The target was a Nitrososphaerota protein annotated as containing a methionyl/leucyl tRNA synthetase domain; the sequence used may be just one domain of it. The site comprised two helical stretches and their neighbouring loops, with a mixture of charged and hydrophobic side chains.

Target sequence: MRTPNISCKIEITSSINPSEDPQKIETAILNIFPSAKIKIDNFSITSNSKDLNLLEKIYDVIHLNQSQKIYQRQLEKNLDNDSTWFYLNKQAALVGTVVLCEEADESPLGPIKVVLTSPNIDSILDWLILPN

Starting antibody Fv, numbered sequentially along each chain: VH: QVQLVQSGGGVVQPRRSLRLSCAASGFTLGENNMHWVRQAPGKGLEWVAVIFGYIGATYYADSVKGRFTVSRDNSKNTLYLQMNSLRAEDTSVYYCARLPKNQRKRSPNKPPSFTWGQGTLVTVSS VL: QPVLTQPPSASGSPGQRVTISCSGSSSDFEDYYINWYQQLPGTAPKLLIYSNDKRPSGVPDRFSGSKSGTSASLAISGLQSEDEAVYYCAASEGILQKSVVFGGGTKLTVL

A model of the two together, with the target as the first chain:
């Protein structure tokens, strides 16, 4: 995976429901985003980064599984100004599996939300989605 | 102020090579997707190739794949089309262009970026 | 990639409204965005409509685009003699433009 020299903010969030173990949610996020720096509060787990290498597993899943069209649809649907976002299944992430959700309720107890923000967001999407 | 100025066309024999140039001003070429589009005399427009901004990925129409190569020199803000193994059916006016990005939103928050060069005639004949 | 089919010609009188159709060959046409270009003789194409129905700055509002199902349309109201040109639809998928397909063009005659 080769990253473009483009400024991009990556925001990862997940809610913490009363029945959930925050450390399991942290594990789910770190399974997909190993270099994420985690912040835990009473109701949510968050991570912020400007390092596109954080997206390596997402990039690999998109290109190895040839799932560009599914990701393209979600990223395009959610594109607003300089930002877009997508959902990942939290339960699948706990076992290290990247599963894209179209809607939040497709992930039991809520999804992992990944927000990408860049003044050159179109070029970030080109990089993430275009086949090699 | 935004302009694409093309050069390098002419008459060339079949199976020979030619390189077209497209100099950009008023914007940074390497940050934009740049396209080549051709038009045979009296015919319609045919898309030829693209080079993507930043990452430099290239894609080609099936009719030219393996024979044509898009490249750029960002220090000269110039786009190139290397055309090898030329055929009579490659005879066309060649345009370089910046095509507008697709937008889903009803009211776009940025004006689209689009620019066409003036065109360069390439004639492949004996 | 879809094959785009346009009528080879269209005509109208000054002041009238004309529409030019662009039909896709496949069910995935709904995934594609349609641009419209005007080409006057001896000149480069000029963008009239992008992303199905959006008009760039400097294009009069008498030009409009729409897309429904497997078909797209360019409408020109208040037809003027300078509108006599060839009109092309073009399709690309989503926000990525790794390939573009042009229709065959429609020659509009104003009379």
């Amino acid at each position: 995976m080769r990253t473009p020299n483009i400024s991009c903010k990556i925001e990862i969030t997940s809610s913490i429901n009363p029945s959930e173990d925050p450390q399991k949610i942290e594990t789910a996020i770190l399974n997909i985003f190993p270099s994420a720096k985690i912040k835990i509060d009473n109701f949510s787990i968050t991570s912020n980064s400007k390092d596109l290498n954080l997206l390596e597993k997402i990039y690999d899943v998109i290109h190895l599984n040839q799932s560009q069209k599914i990701y393209q649809r979600q990223l395009e649907k959610n594109l607003d100004n300089d930002s877009t976002w997508f959902y990942l299944n939290k339960q699948a992430a706990l076992v290290g599996t990247v599963v894209l959700c179209e809607e939040a309720d497709e992930s039991p107890l809520g999804p992992i939300k990944v927000v990408l923000t860049s003044p050159n967001i179109d070029s970030i999407l080109d990089w993430l989605i275009l086949p090699n | 102020q935004v302009q694409l100025v093309q050069s390098g066309g002419g008459v060339v024999q079949p199976r020979r090579s030619l390189r077209l140039s497209c100099a950009a001003s008023g914007f940074t070429l390497g940050e934009n997707n740049m396209h080549w589009v051709r038009q045979a005399p009296g015919k319609g427009l045919e898309w030829v190739a693209v080079i993507f901004g930043y990452i430099g990925a290239t894609y080609y129409a099936d009719s030219v794949k393996g024979r044509f190569t898009v490249s750029r020199d960002n220090s000269k803000n110039t786009l190139y089309l290397q055309m090898n193994s030329l055929r009579a059916e490659d005879t066309s006016v060649y345009y370089c262009a910046r095509l507008p990005k697709n937008q889903r939103k009803r009211s776009p928050n940025k004006p689209p970026s689009f620019t066409w060069g003036q065109g360069t005639l390439v004639t492949v004949s004996s | 990639q879809p094959v785009l089919t346009q009528p080879p010609s269209a005509s109208g009188s000054p002041g009238q409204r004309v529409t030019i159709s662009c039909s896709g060959s496949s069910s995935d046409f709904e995934d594609y965005y349609i641009n419209w270009y005007q080409q006057l003789p001896g000149t480069a194409p000029k963008l009239l409509i992008y992303s199905n129905d959006k008009r760039p700055s400097g294009v009069p509002d008498r030009f409009s685009g729409s897309k429904s199902g497997t078909s797209a349309s360019l409408a020109i109201s208040g037809l003027q003699s300078e509108d006599e040109a060839v009109y092309y639809c073009a399709a690309s998928e989503g926000i990525l433009q790794k390939s573009v397909v042009f229709g065959g063009g429609t020659k509009l005659t104003v009379l």

All structures, and every verdict on whether binding rose, fell or held, came from computation rather than measurement.

At the start, heavy-chain F52, I55 and Y59 and light-chain L96 and K98 gathered around the target stretch from D126 to P131. Salt bridges joined heavy-chain K101 and K110 to target D126 and D82, respectively, and light-chain E93 to target K69.

The first design combined heavy-chain I55Y with light-chain G94Y and was predicted to bind far more weakly than the start. I55 had rested against target D126 and W127, while G94 had grazed target Q72 and E76. The mutant could not be placed reliably, so crowding by either new ring was only a possible explanation.

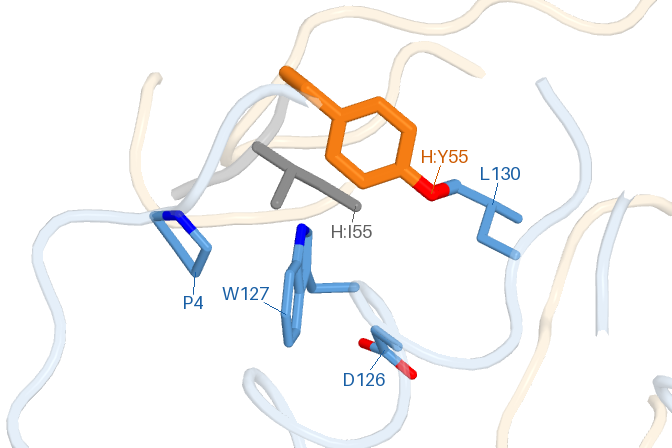
Heavy-chain I55Y near target P4, D126, W127 and L130, with the old side chain gray, the new one orange and target residues blue. Here and below, any dashes link polar atoms that lie close in one sampled model; the description keeps to bonds found in a majority of the models.

Heavy-chain K110T with light-chain E93D left predicted binding about the same, and neither was kept. The shorter side chains gave up the salt bridges to target D82 and K69. Meanwhile, heavy-chain R106 paired with target D80, which may have offset the loss.

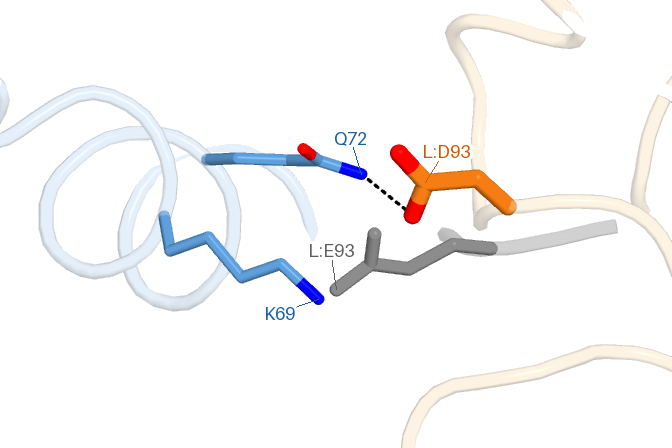
Light-chain E93D beside target K69 and Q72.

Heavy-chain F52L and Y59P together were expected to hurt badly. Both aromatic rings had leaned on target L130, with F52 also meeting target D126 and Y59 hydrogen-bonding to the backbone of target P131. No dependable binding geometry emerged. Lost ring surface or backbone strain from proline could have contributed.

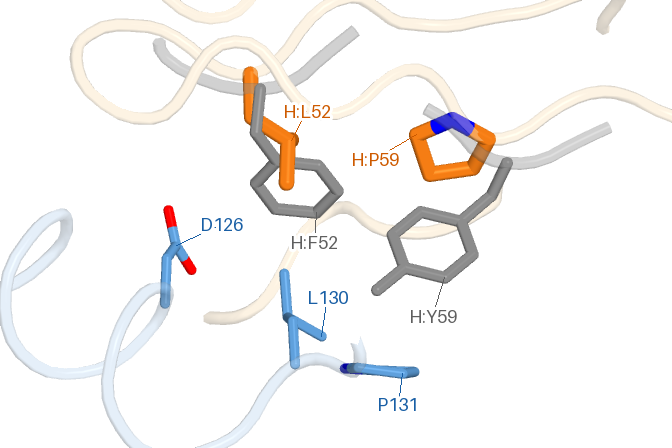
Heavy-chain F52L and Y59P with target D126, L130 and P131.

With light-chain D31A and K98R, the antibody was predicted to bind much more weakly. K98 had lain against target L130 and P131, whereas D31 had made no lasting contact. The new complex was too uncertain to show which mutation was responsible.

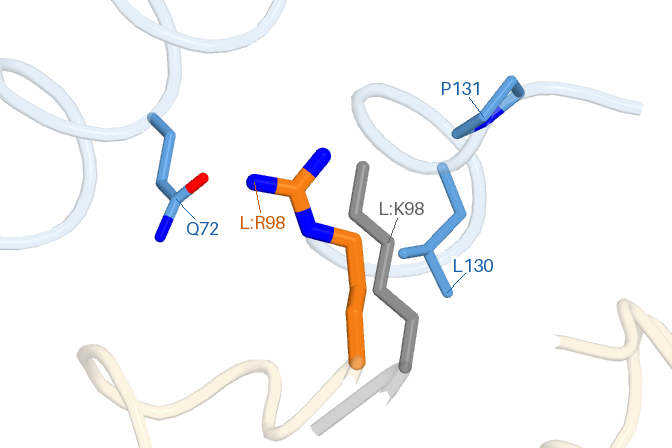
Light-chain K98R near target Q72, L130 and P131.

Pairing heavy-chain I55F with N109S brought a large drop in predicted binding. N109 had not engaged the target consistently, and the mutant's placement was unreliable. Both aromatic replacements of I55 had now fared poorly, suggesting limited room beside target D126 and W127, although neither was tested alone.

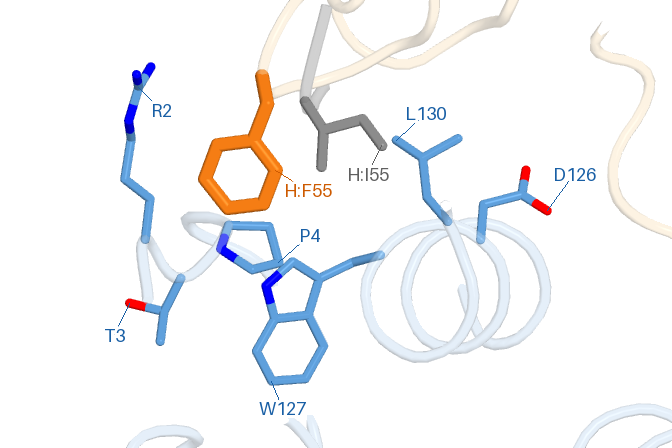
Heavy-chain I55F among target residues including P4, D126, W127 and L130.

Heavy-chain Y54I and K101R gave a design predicted to bind more tightly than the start, making it the best design so far. I54 stayed against target I6 and S123 but lost the tyrosine's hydrogen bond to target N120. R101 kept the salt bridge to target D126 and also paired with D122, while heavy-chain K110 settled against target N81. Arginine's broad guanidinium group suits neighbouring carboxylates and plausibly outweighed the loss at position 54.

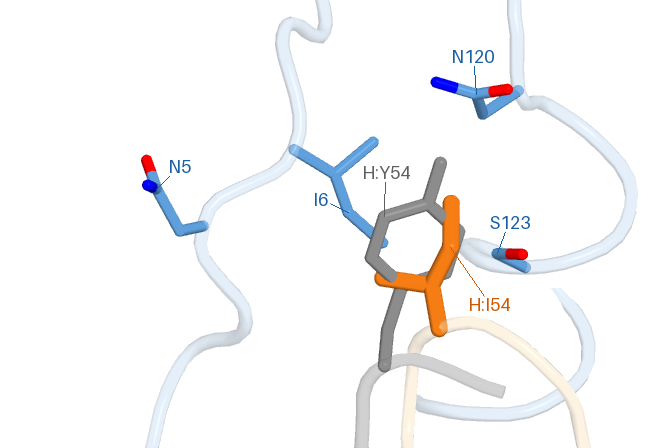
Heavy-chain Y54I beside target N5, I6, N120 and S123.

Adding heavy-chain A57K and Q103R to that design was expected to help, and both were carried forward. A57 had only brushed target L130, but lysine reached the backbone of target P131 with a hydrogen bond. Q103 had lacked a stable partner, whereas arginine lay along target L79 and took over the D122 salt bridge from heavy-chain R101. Heavy-chain S107 also gained a hydrogen bond to the backbone of target N81. Either longer side chain could have supplied the benefit.

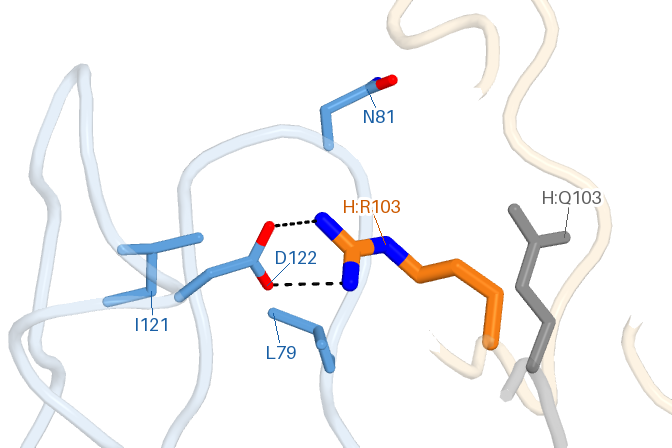
Heavy-chain Q103R with target L79, N81, I121 and D122.

The next design, heavy-chain R103W with light-chain L96Y, was predicted to bind more weakly than the best design so far. Tryptophan held on to neither target L79 nor D122. L96 had nestled among target Q72, D126, I129 and L130, but tyrosine only skimmed that surface. Lost charge pairing and a poorer fit were both plausible causes, and new contacts from heavy-chain I54 and Y59 apparently did not compensate.

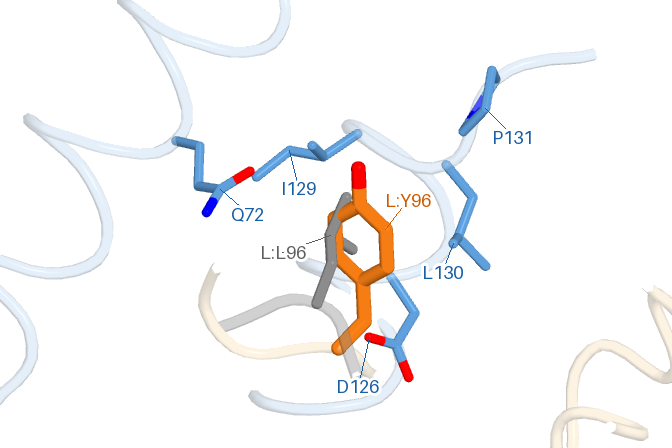
Light-chain L96Y amid target Q72, D126, I129, L130 and P131.

Heavy-chain R104K with light-chain K98R made no clear difference to predicted binding and was set aside. K104 sat more loosely against target K77 than arginine had, while R98 firmed up a marginal contact with target L130. Light-chain L96 also slipped off target Q72. Since K98R was tolerated here, D31A became the likelier cause of the earlier drop, though the backgrounds differed.

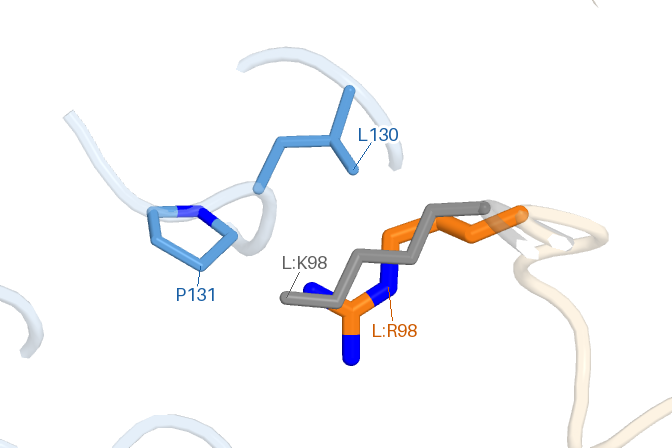
Light-chain K98R next to target L130 and P131.

When heavy-chain R104K was instead combined with light-chain F29I, predicted binding held level, and the best design so far stood. K104 again made only glancing contact with target E76 and K77, and neither residue at light-chain position 29 engaged the target. Heavy-chain Y59 regained its hydrogen bond to target P131 as heavy-chain S107 lost its own to N81.

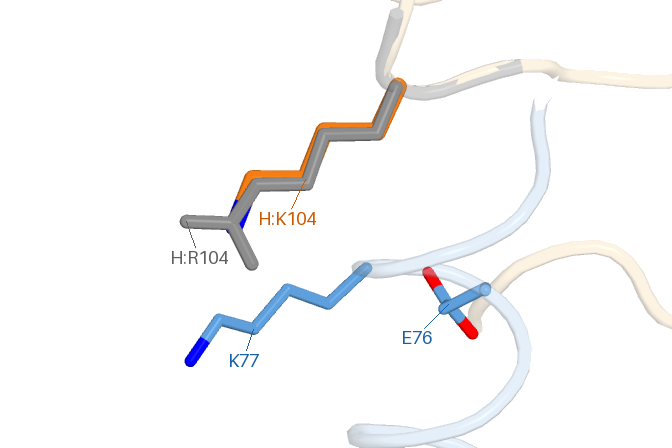
Heavy-chain R104K beside target E76 and K77.

Heavy-chain F52L plus light-chain G94D was expected to hurt severely. Leucine scarcely reached target D126 and L130, where phenylalanine had sat firmly, and heavy-chain Y59 also came away from L130. D94 pressed a negative charge against target E76, which glycine had merely grazed. Looser packing and charge repulsion probably both mattered, but their shares could not be separated.

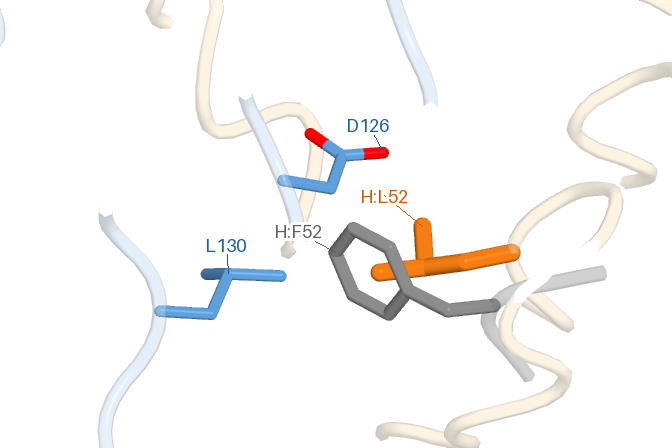
Heavy-chain F52L with target D126 and L130.

A design carrying heavy-chain F52I and light-chain L96M was predicted to bind about as well as the best design so far and was not adopted. Unlike leucine, I52 preserved the contacts with target D126 and L130, so a ring seemed unnecessary if the shape fitted. M96 stayed on target I129 and L130, trading Q72 and D126 for L125, as a flexible hydrophobic side chain might.

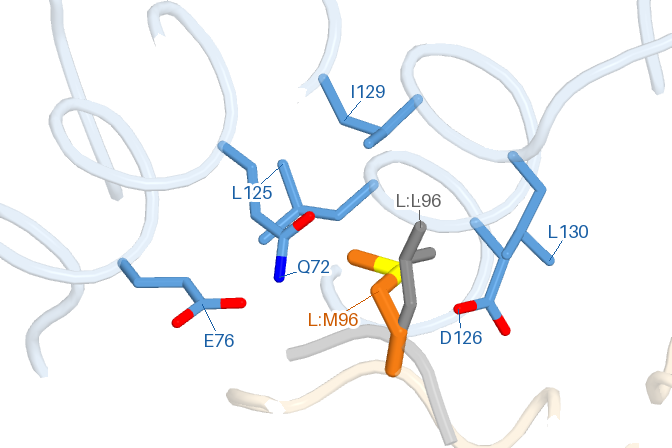
Light-chain L96M among target Q72, E76, L125, D126, I129 and L130.

Light-chain E93Q and I95L weakened predicted binding. Neutral Q93 lost the salt bridge to target K69. L95 retained isoleucine's backbone hydrogen bond to target E76 and its contacts with E76 and L125, and added Q72. The lost bridge was an obvious suspect, but the E93D design had shed it without a net penalty, so altered branching at position 95 may also have mattered.

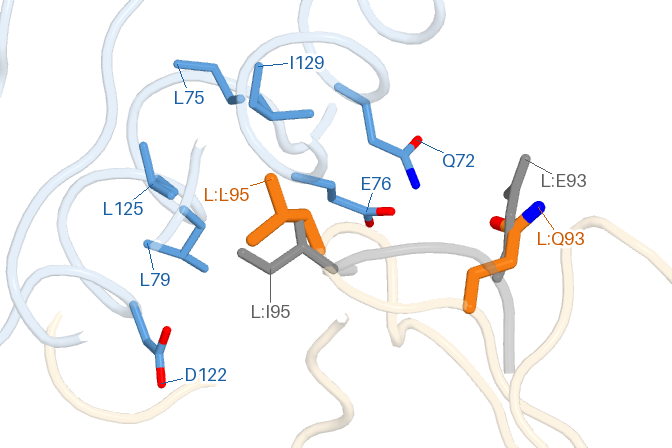
Light-chain I95L and E93Q near target residues including Q72, E76, L79 and L125.

Heavy-chain I54Y, a reversion, together with heavy-chain G56D was predicted to bind more tightly and became the best design so far. By then I54 was touching only target I6; tyrosine covered I6, N120 and S123 and restored the hydrogen bond to N120. Position 56 had no persistent target contact as either glycine or aspartate. The contacts therefore pointed to tyrosine, and to K101R as the source of the earlier gain, although an indirect effect of D56 remained possible.

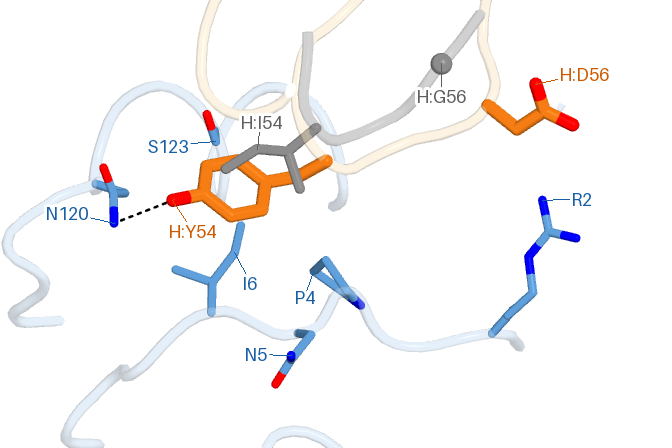
Heavy-chain I54Y and G56D with target R2, P4, N5, I6, N120 and S123.

On that background, heavy-chain R101N and K105Q were expected to hurt greatly. The short, neutral N101 lost the salt bridge to target D126 and most of its contact with D122, while Q105 no longer met target D80. Heavy-chain R103 found a salt bridge to target E76, but heavy-chain R104 and K110 and light-chain I95 all lost contacts. Removing positive charge opposite such an acidic surface was the likely cause.

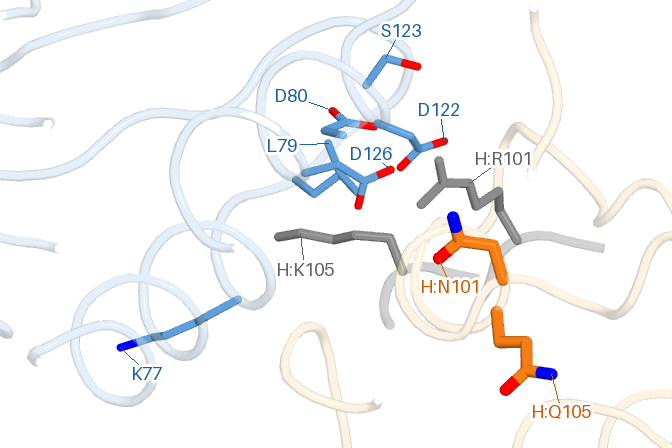
Heavy-chain R101N and K105Q near target residues including D80, D122 and D126.

The best design overall thus carried heavy-chain G56D, A57K, K101R and Q103R, with Y54 restored and the light chain unchanged. It was predicted to bind far more tightly than the start, through a confidently modelled interface.

Final sequence: VH: QVQLVQSGGGVVQPRRSLRLSCAASGFTLGENNMHWVRQAPGKGLEWVAVIFGYIDKTYYADSVKGRFTVSRDNSKNTLYLQMNSLRAEDTSVYYCARLPRNRRKRSPNKPPSFTWGQGTLVTVSS VL: QPVLTQPPSASGSPGQRVTISCSGSSSDFEDYYINWYQQLPGTAPKLLIYSNDKRPSGVPDRFSGSKSGTSASLAISGLQSEDEAVYYCAASEGILQKSVVFGGGTKLTVL

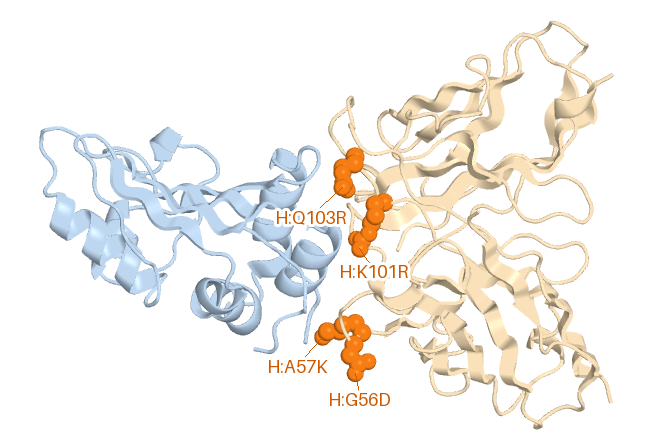
The whole final complex, with the target pale blue, the binder pale orange and side chains that differ from the start as orange spheres.

For this target, the predictions favored long, positively charged side chains in CDR-H3, especially arginines at heavy-chain 101 and 103 facing target D126 and D122. Heavy-chain 104 accepted arginine or lysine. In CDR-H2, they favored tyrosine at heavy-chain 54 to hydrogen-bond with target N120, and lysine at 57 to reach the backbone of target P131.

Around target L125, W127, I129 and L130, they favored closely fitting hydrophobic residues: phenylalanine or isoleucine at heavy-chain 52, isoleucine at heavy-chain 55 and light-chain 95, and leucine or methionine at light-chain 96. Heavy-chain Y59 and light-chain D31, E93 and G94 looked safest left alone.

Because mutations came in pairs, these preferences remained inferences. With that caution, the predictions argued against aromatic rings at heavy-chain 55 or light-chain 94 and 96, leucine at heavy-chain 52, an acidic side chain beside target E76, and neutralizing the CDR-H3 residues that faced target D122 and D126.